# Substitutions in a minibinder against a Microviridae nonstructural protein

The target was a nonstructural protein from unclassified Microviridae, possibly a single domain of it.

Target sequence: MEPQRKGIYAVRDLVADYILSGLIMENTDAPAIRAFHDALANPQSMLAQHPKDYVLLDLGEINLDTGVIIGATPIIIATGSSWLEQKERAEL

Starting binder sequence: SDEFYKLAIEQLLEVLSEAVARGAPDRVISRLVSHIKRLIEGVEDPEIIRDALRRVEEILARR

Here is the predicted structure of the unmutated complex.
Amino acid sequence: MEPQRKGIYAVRDLVADYILSGLIMENTDAPAIRAFHDALANPQSMLAQHPKDYVLLDLGEINLDTGVIIGATPIIIATGSSWLEQKERAEL
Amino acid sequence: SDEFYKLAIEQLLEVLSEAVARGAPDRVISRLVSHIKRLIEGVEDPEIIRDALRRVEEILARR
Repeated sequence: MEPQRKGIYAVRDLVADYILSGLIMENTDAPAIRAFHDALANPQSMLAQHPKDYVLLDLGEINLDTGVIIGATPIIIATGSSWLEQKERAEL
Repeated sequence: SDEFYKLAIEQLLEVLSEAVARGAPDRVISRLVSHIKRLIEGVEDPEIIRDALRRVEEILARR
């Protein structure tokens, strides 16, 4: 039986060179990417002002049965640049 | 839904393609492939699954 797990994600500001406060926990990358894209699309969000400045990182995972967190070297799984590029192509 | 997972897979395929193009370390590439395969597990449509796996193989062949 597979353990219950969640991924741990964060948004990094590439210009300011720091991770925004607040970790994101989602079952898979898909809802994490959707939350990131929703923030990029929301005019009230900081991310919408400069979408190319932001990336979504995978930081590791948590085992929900034990509470053990396995961290990993951060890796980019989505970018504001890619989202913006796709959005602009769809609008042609 | 499949469309939800397909969108995420497409984003990760783009990230993988860029990582391969810049010569990222094997560990980074392997981790990205693992993330894509995990997303594929959420997909029901076998054509989406086959297309995603094919695109992974094509990108990796550029190494």

Every structure and outcome described here came from computational prediction rather than an assay.

## L12F and E14A

L12F and E14A, both in binder helix 1, sent computed binding sharply down. L12 had packed against target I77, while E14 lay near the like-charged target E85. The mutant could not be placed reliably on the target. A bulky ring may have crowded the site, but neither substitution was tested alone. The starting sequence remained the working design.

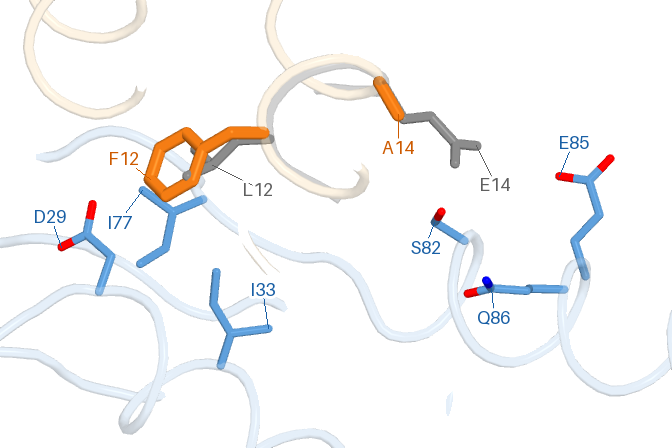
L12F and E14A near target I33, I77 and E85, with old side chains in gray, new ones in orange and target residues in blue. Each close-up shows one of several predicted models, with close polar atoms joined by dashes; some don't hold up in repeat predictions, and the text doesn't count them.

## F4M and H35K

The predicted effect of F4M with H35K was strongly positive, and this mutant became the working design. In helix 1, M4 kept the phenylalanine's contacts with target A30, P31 and R34. In helix 2, H35 had hydrogen-bonded to target D29 and D58; K35 formed salt bridges with both and reached target I77. A full positive charge plausibly suited this acidic pair, although the credit could not be divided. Binder R31 lost its own salt bridge to D58.

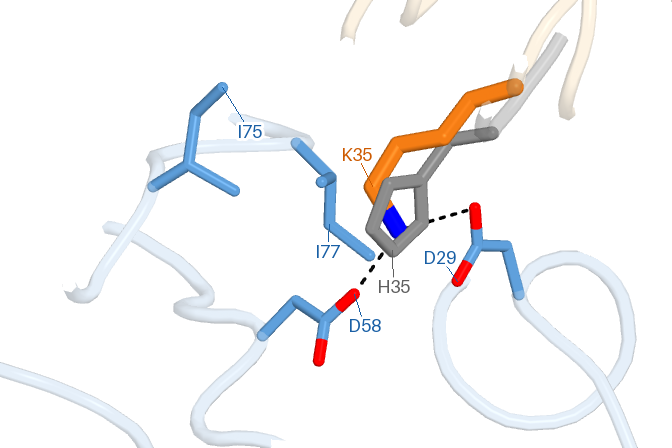
H35K with target D29, D58 and I77.

## Q11E and V28E

Computed binding went up with Q11E and V28E, and both were carried forward. In helix 1, E11 retained the glutamine's hydrogen bonds to target S82, Q86 and the T79 backbone, where a carboxylate could be a stronger acceptor. In helix 2, E28 rested against target I75, which the shorter valine had only grazed. Either change could have contributed.

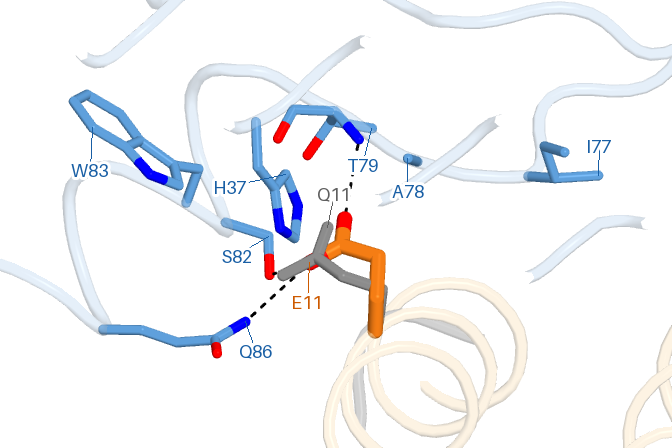
Q11E with target H37, T79, S82 and Q86.

## L7E

L7E, in helix 1, had a positive predicted effect and joined the working design. The leucine had made no stable contact, whereas E7 lay against target H37 and hydrogen-bonded to it, suggesting that the histidine favored a polar partner. Binder E11 also gained a hydrogen bond to H37, and binder E14 a salt bridge to target R89.

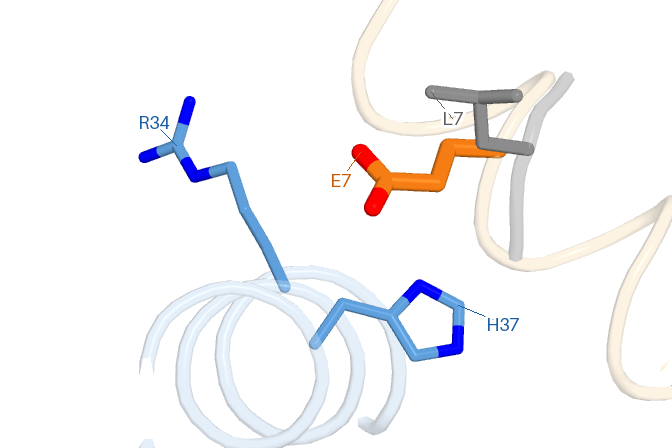
L7E with target R34 and H37.

## M4F and E28I

With M4F and E28I, computed binding went down, and the pair was dropped. F4 met target A30, P31 and R34 as methionine had, and I28 replaced glutamate against target I75. These unchanged partners did not explain the loss.

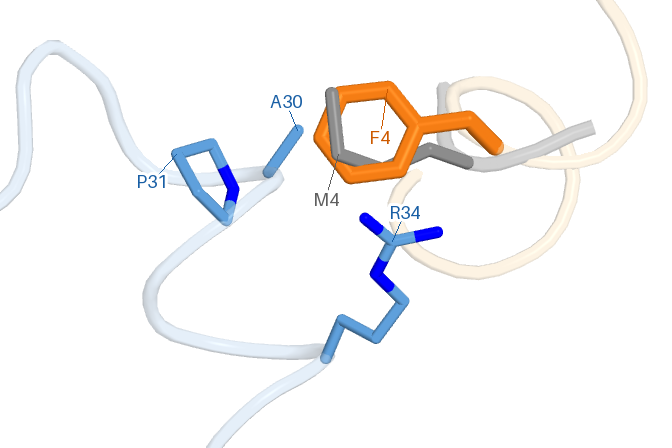
M4F with target A30, P31 and R34.

## E11F and R31K

E11F with R31K had a strongly negative predicted effect, and neither was kept. F11 lay against target H37, S82, W83 and Q86, but its ring could make none of the glutamate's hydrogen bonds. In helix 2, K31 stayed on target I75 without the arginine's hydrogen bond to the target T73 backbone. Both polar losses may have mattered.

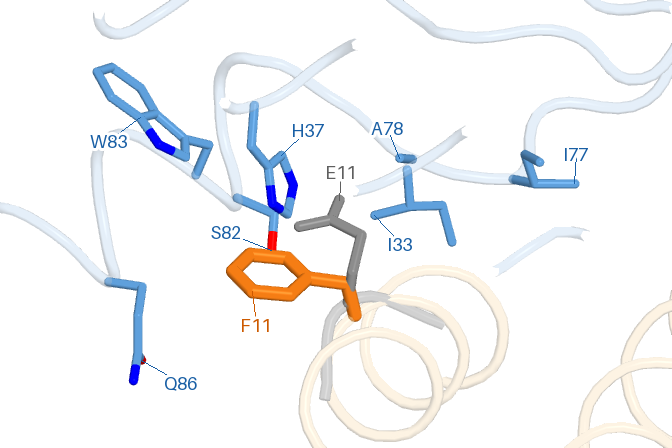
E11F with target H37, S82, W83 and Q86.

## E7Y and V15A

Computed binding fell steeply for the E7Y and V15A mutant, which was discarded. Y7 gave up the hydrogen bond to target H37 and only brushed target Q86. In helix 1, V15 had covered target strand residues I76, I77 and A78, whereas alanine reached only I77. Lost hydrophobic packing probably compounded the polar loss.

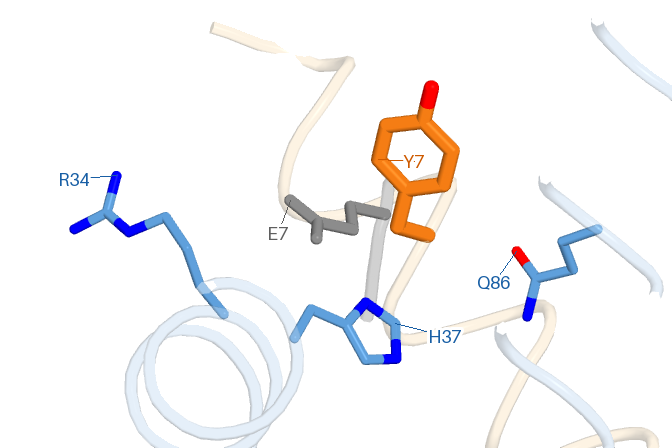
E7Y with target H37 and Q86.

## E14M and E28K

The predicted effect of E14M with E28K was neutral, so the working design stood. M14 lay along target S82, E85 and Q86, removing both the like-charge pairing with E85 and the salt bridge to target R89; these changes may have offset each other. K28 made only marginal contact with target I75.

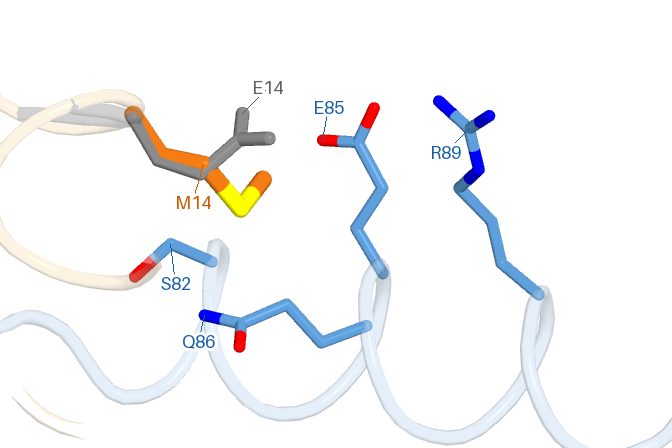
E14M with target E85, Q86 and R89.

## R31H

R31H lowered computed binding and was not retained. Histidine still contacted target I75 but lost the hydrogen bond to the backbone of target T73, a loop residue it was probably too short to reach. Binder V15 also lost contact with target I77.

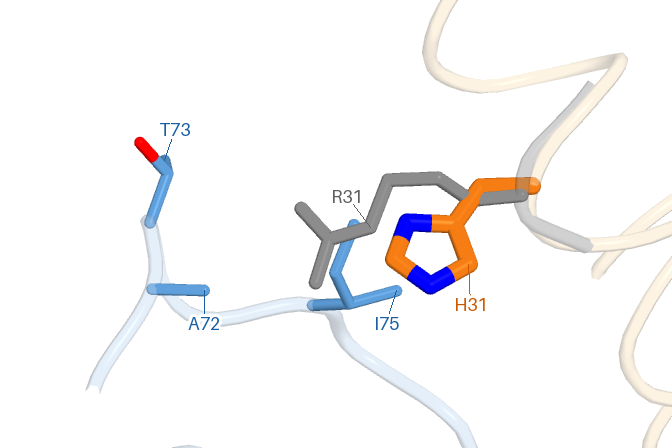
R31H with target T73 and I75.

## E11L

For E11L, the predicted effect was large and negative, leaving E11 in place. Leucine touched only target I33, and the hydrogen bonds to target H37, T79, S82 and Q86 disappeared. Binder A8 and L12 also slipped off I33. New helix 2 contacts, including a restored salt bridge from R31 to target D58, evidently did not compensate for a nonpolar side chain at this polar site.

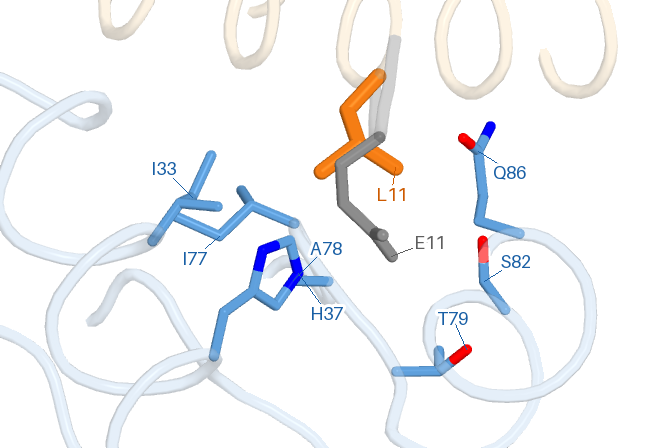
E11L with target I33, H37, S82 and Q86.

## M4Y

Computed binding went down with M4Y, so methionine stayed. Tyrosine contacted the same target residues, A30, P31 and R34, leaving the cause unclear. Taken with the phenylalanine comparisons, the result suggested that a flexible chain fitted this helical surface better than a rigid ring.

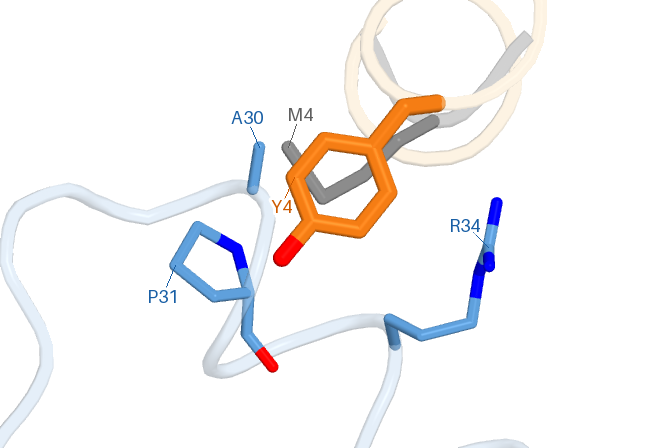
M4Y with target A30, P31 and R34.

## E7T and E11G

E7T and E11G together drove computed binding far down and were rejected. T7 only skimmed target H37 and Q86, and G11 scarcely met target S82 and Q86. The hydrogen bonds of both glutamates were gone, and binder M4, A8 and L12 each lost packing, consistent with a general loosening of helix 1.

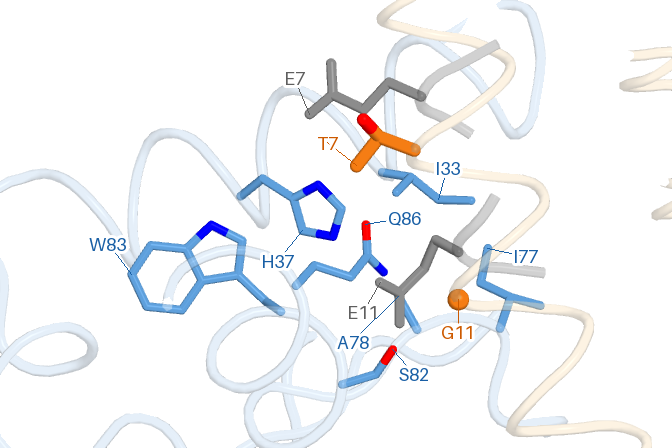
E11G and E7T with target H37, S82 and Q86.

## E11K and L12P

The predicted effect of E11K with L12P was severely negative, and the working design was unchanged. No dependable binding arrangement emerged. Lysine reversed the charge of a hydrogen-bond acceptor, while proline removed leucine's packing on target I33 and I77 and could have disrupted helix 1. Their contributions could not be separated.

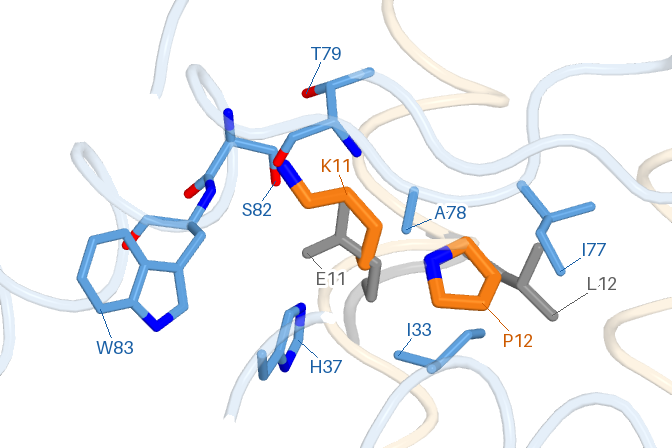
E11K and L12P, overlaid on the working design's pose, with target I33, H37 and I77.

## E7K and E11D

Computed binding declined with E7K and E11D, and neither was adopted. K7 lost the hydrogen bond to target H37. D11 still bonded to target H37, S82 and Q86, but no longer reached I33 or the T79 backbone. This partial preservation may explain why the drop was smaller than with leucine at position 11.

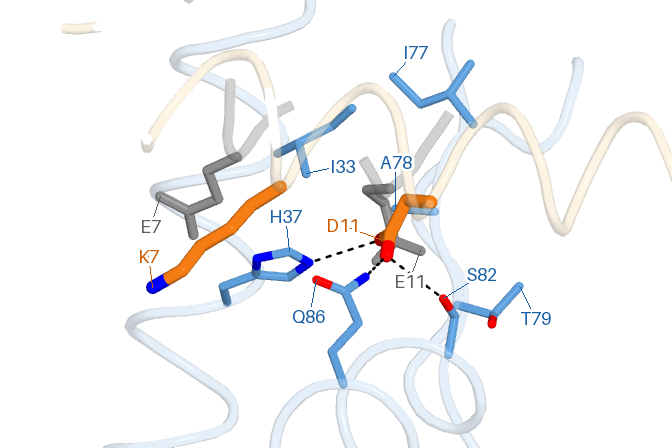
E11D and E7K with target H37, T79, S82 and Q86.

## M4K and L12A

M4K with L12A produced a large drop in computed binding and was set aside. K4 lost target P31 and only grazed target A30 and R34, whose positive charge may have repelled it. A12 made no lasting contact where leucine had spanned target I33 and I77. Hydrophobic packing was thus lost at both positions.

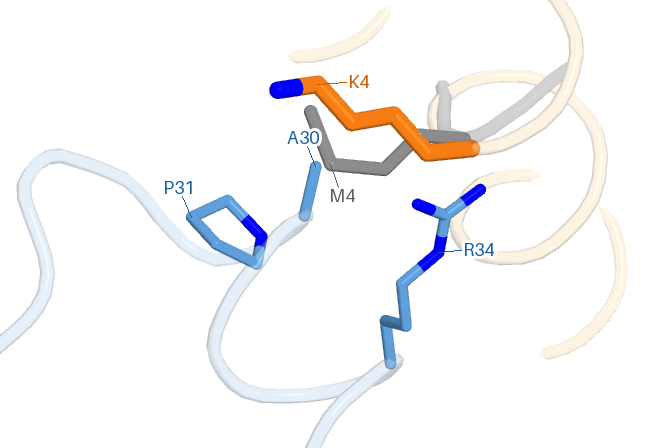
M4K with target A30, P31 and R34.

## E11S

E11S left computed binding about level, and E11 was retained. Serine lost the glutamate's hydrogen bonds but kept contact with target I33 and formed a new hydrogen bond to the target I77 backbone. A small hydroxyl side chain apparently offered another way to anchor this position.

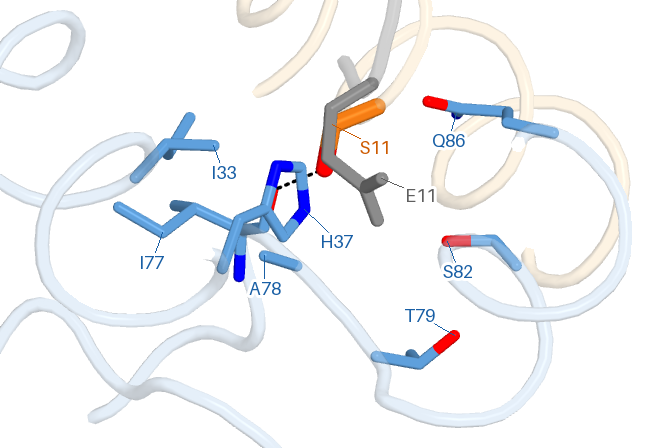
E11S with target I33 and I77.

## E11G

On its own, E11G had a strongly negative predicted effect and was not kept. Glycine lay only loosely near target S82 and Q86, and binder E7 lost its hydrogen bond to target H37. Unlike serine, glycine offered no replacement side-chain bond, and it may also have destabilized the helix. It was therefore sufficient for a large loss without E7T.

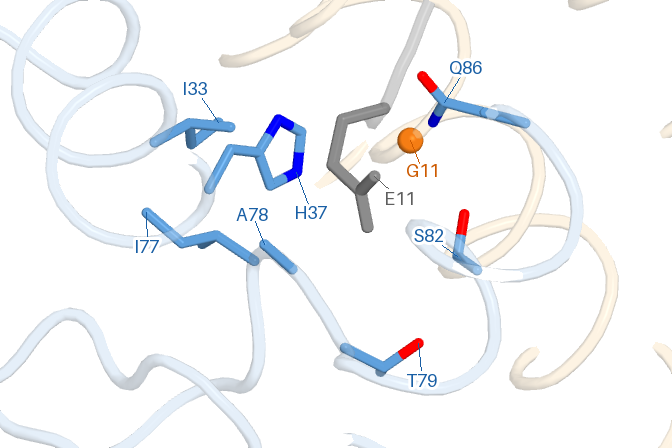
E11G with target H37, S82 and Q86.

## Y5F

Computed binding was essentially unchanged by Y5F, in helix 1, and tyrosine stayed. Both rings rested on target A30, suggesting that the hydroxyl contributed little.

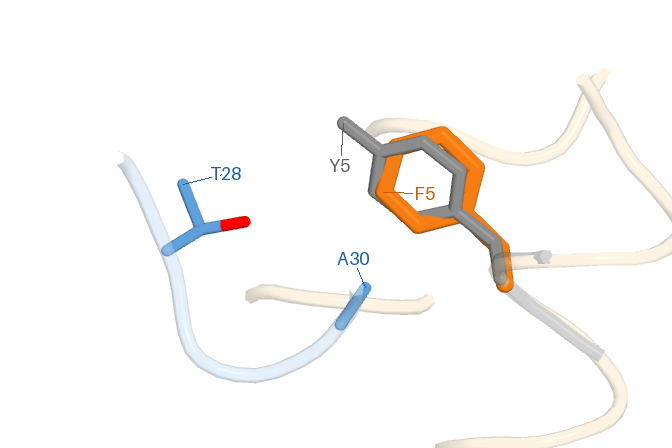
Y5F with target T28 and A30.

## Final design and target preferences

The best design carried F4M, L7E, Q11E, V28E and H35K. Its interface was modelled with confidence, and its computed binding was far above that of the starting sequence.

Final binder sequence: SDEMYKEAIEELLEVLSEAVARGAPDREISRLVSKIKRLIEGVEDPEIIRDALRRVEEILARR

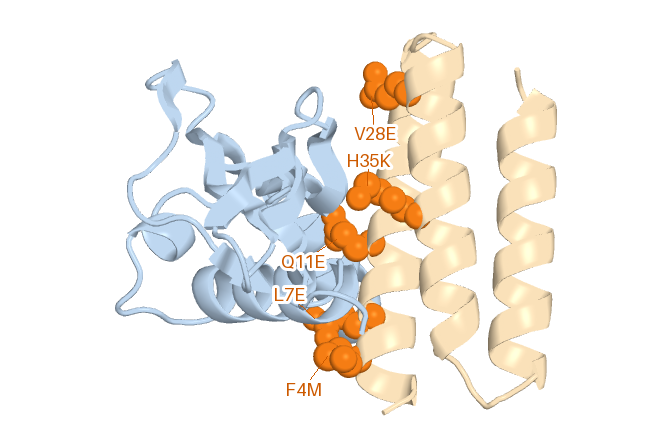
The final complex, with the target in pale blue, the binder in pale orange and substituted side chains as orange spheres.

The predictions favored a hydrogen-bonding side chain at binder position 11: glutamate for target H37, T79, S82 and Q86, or serine for the I77 backbone. They also favored E7 against target H37, R31 reaching the target T73 backbone, and K35 between target D29 and D58, although K35 was never tested alone.

The preferred hydrophobic contacts were M4 on target A30, P31 and R34, and L12 and V15 on the target I33 and I76–A78 surface; evidence for the latter two came only from paired substitutions. Positions 5, 14 and 28 appeared more tolerant. The predictions argued against leucine or glycine at 11, tyrosine at 4 and histidine at 31 and, less directly, against phenylalanine at 4 or 11 and replacing L12 or shortening V15.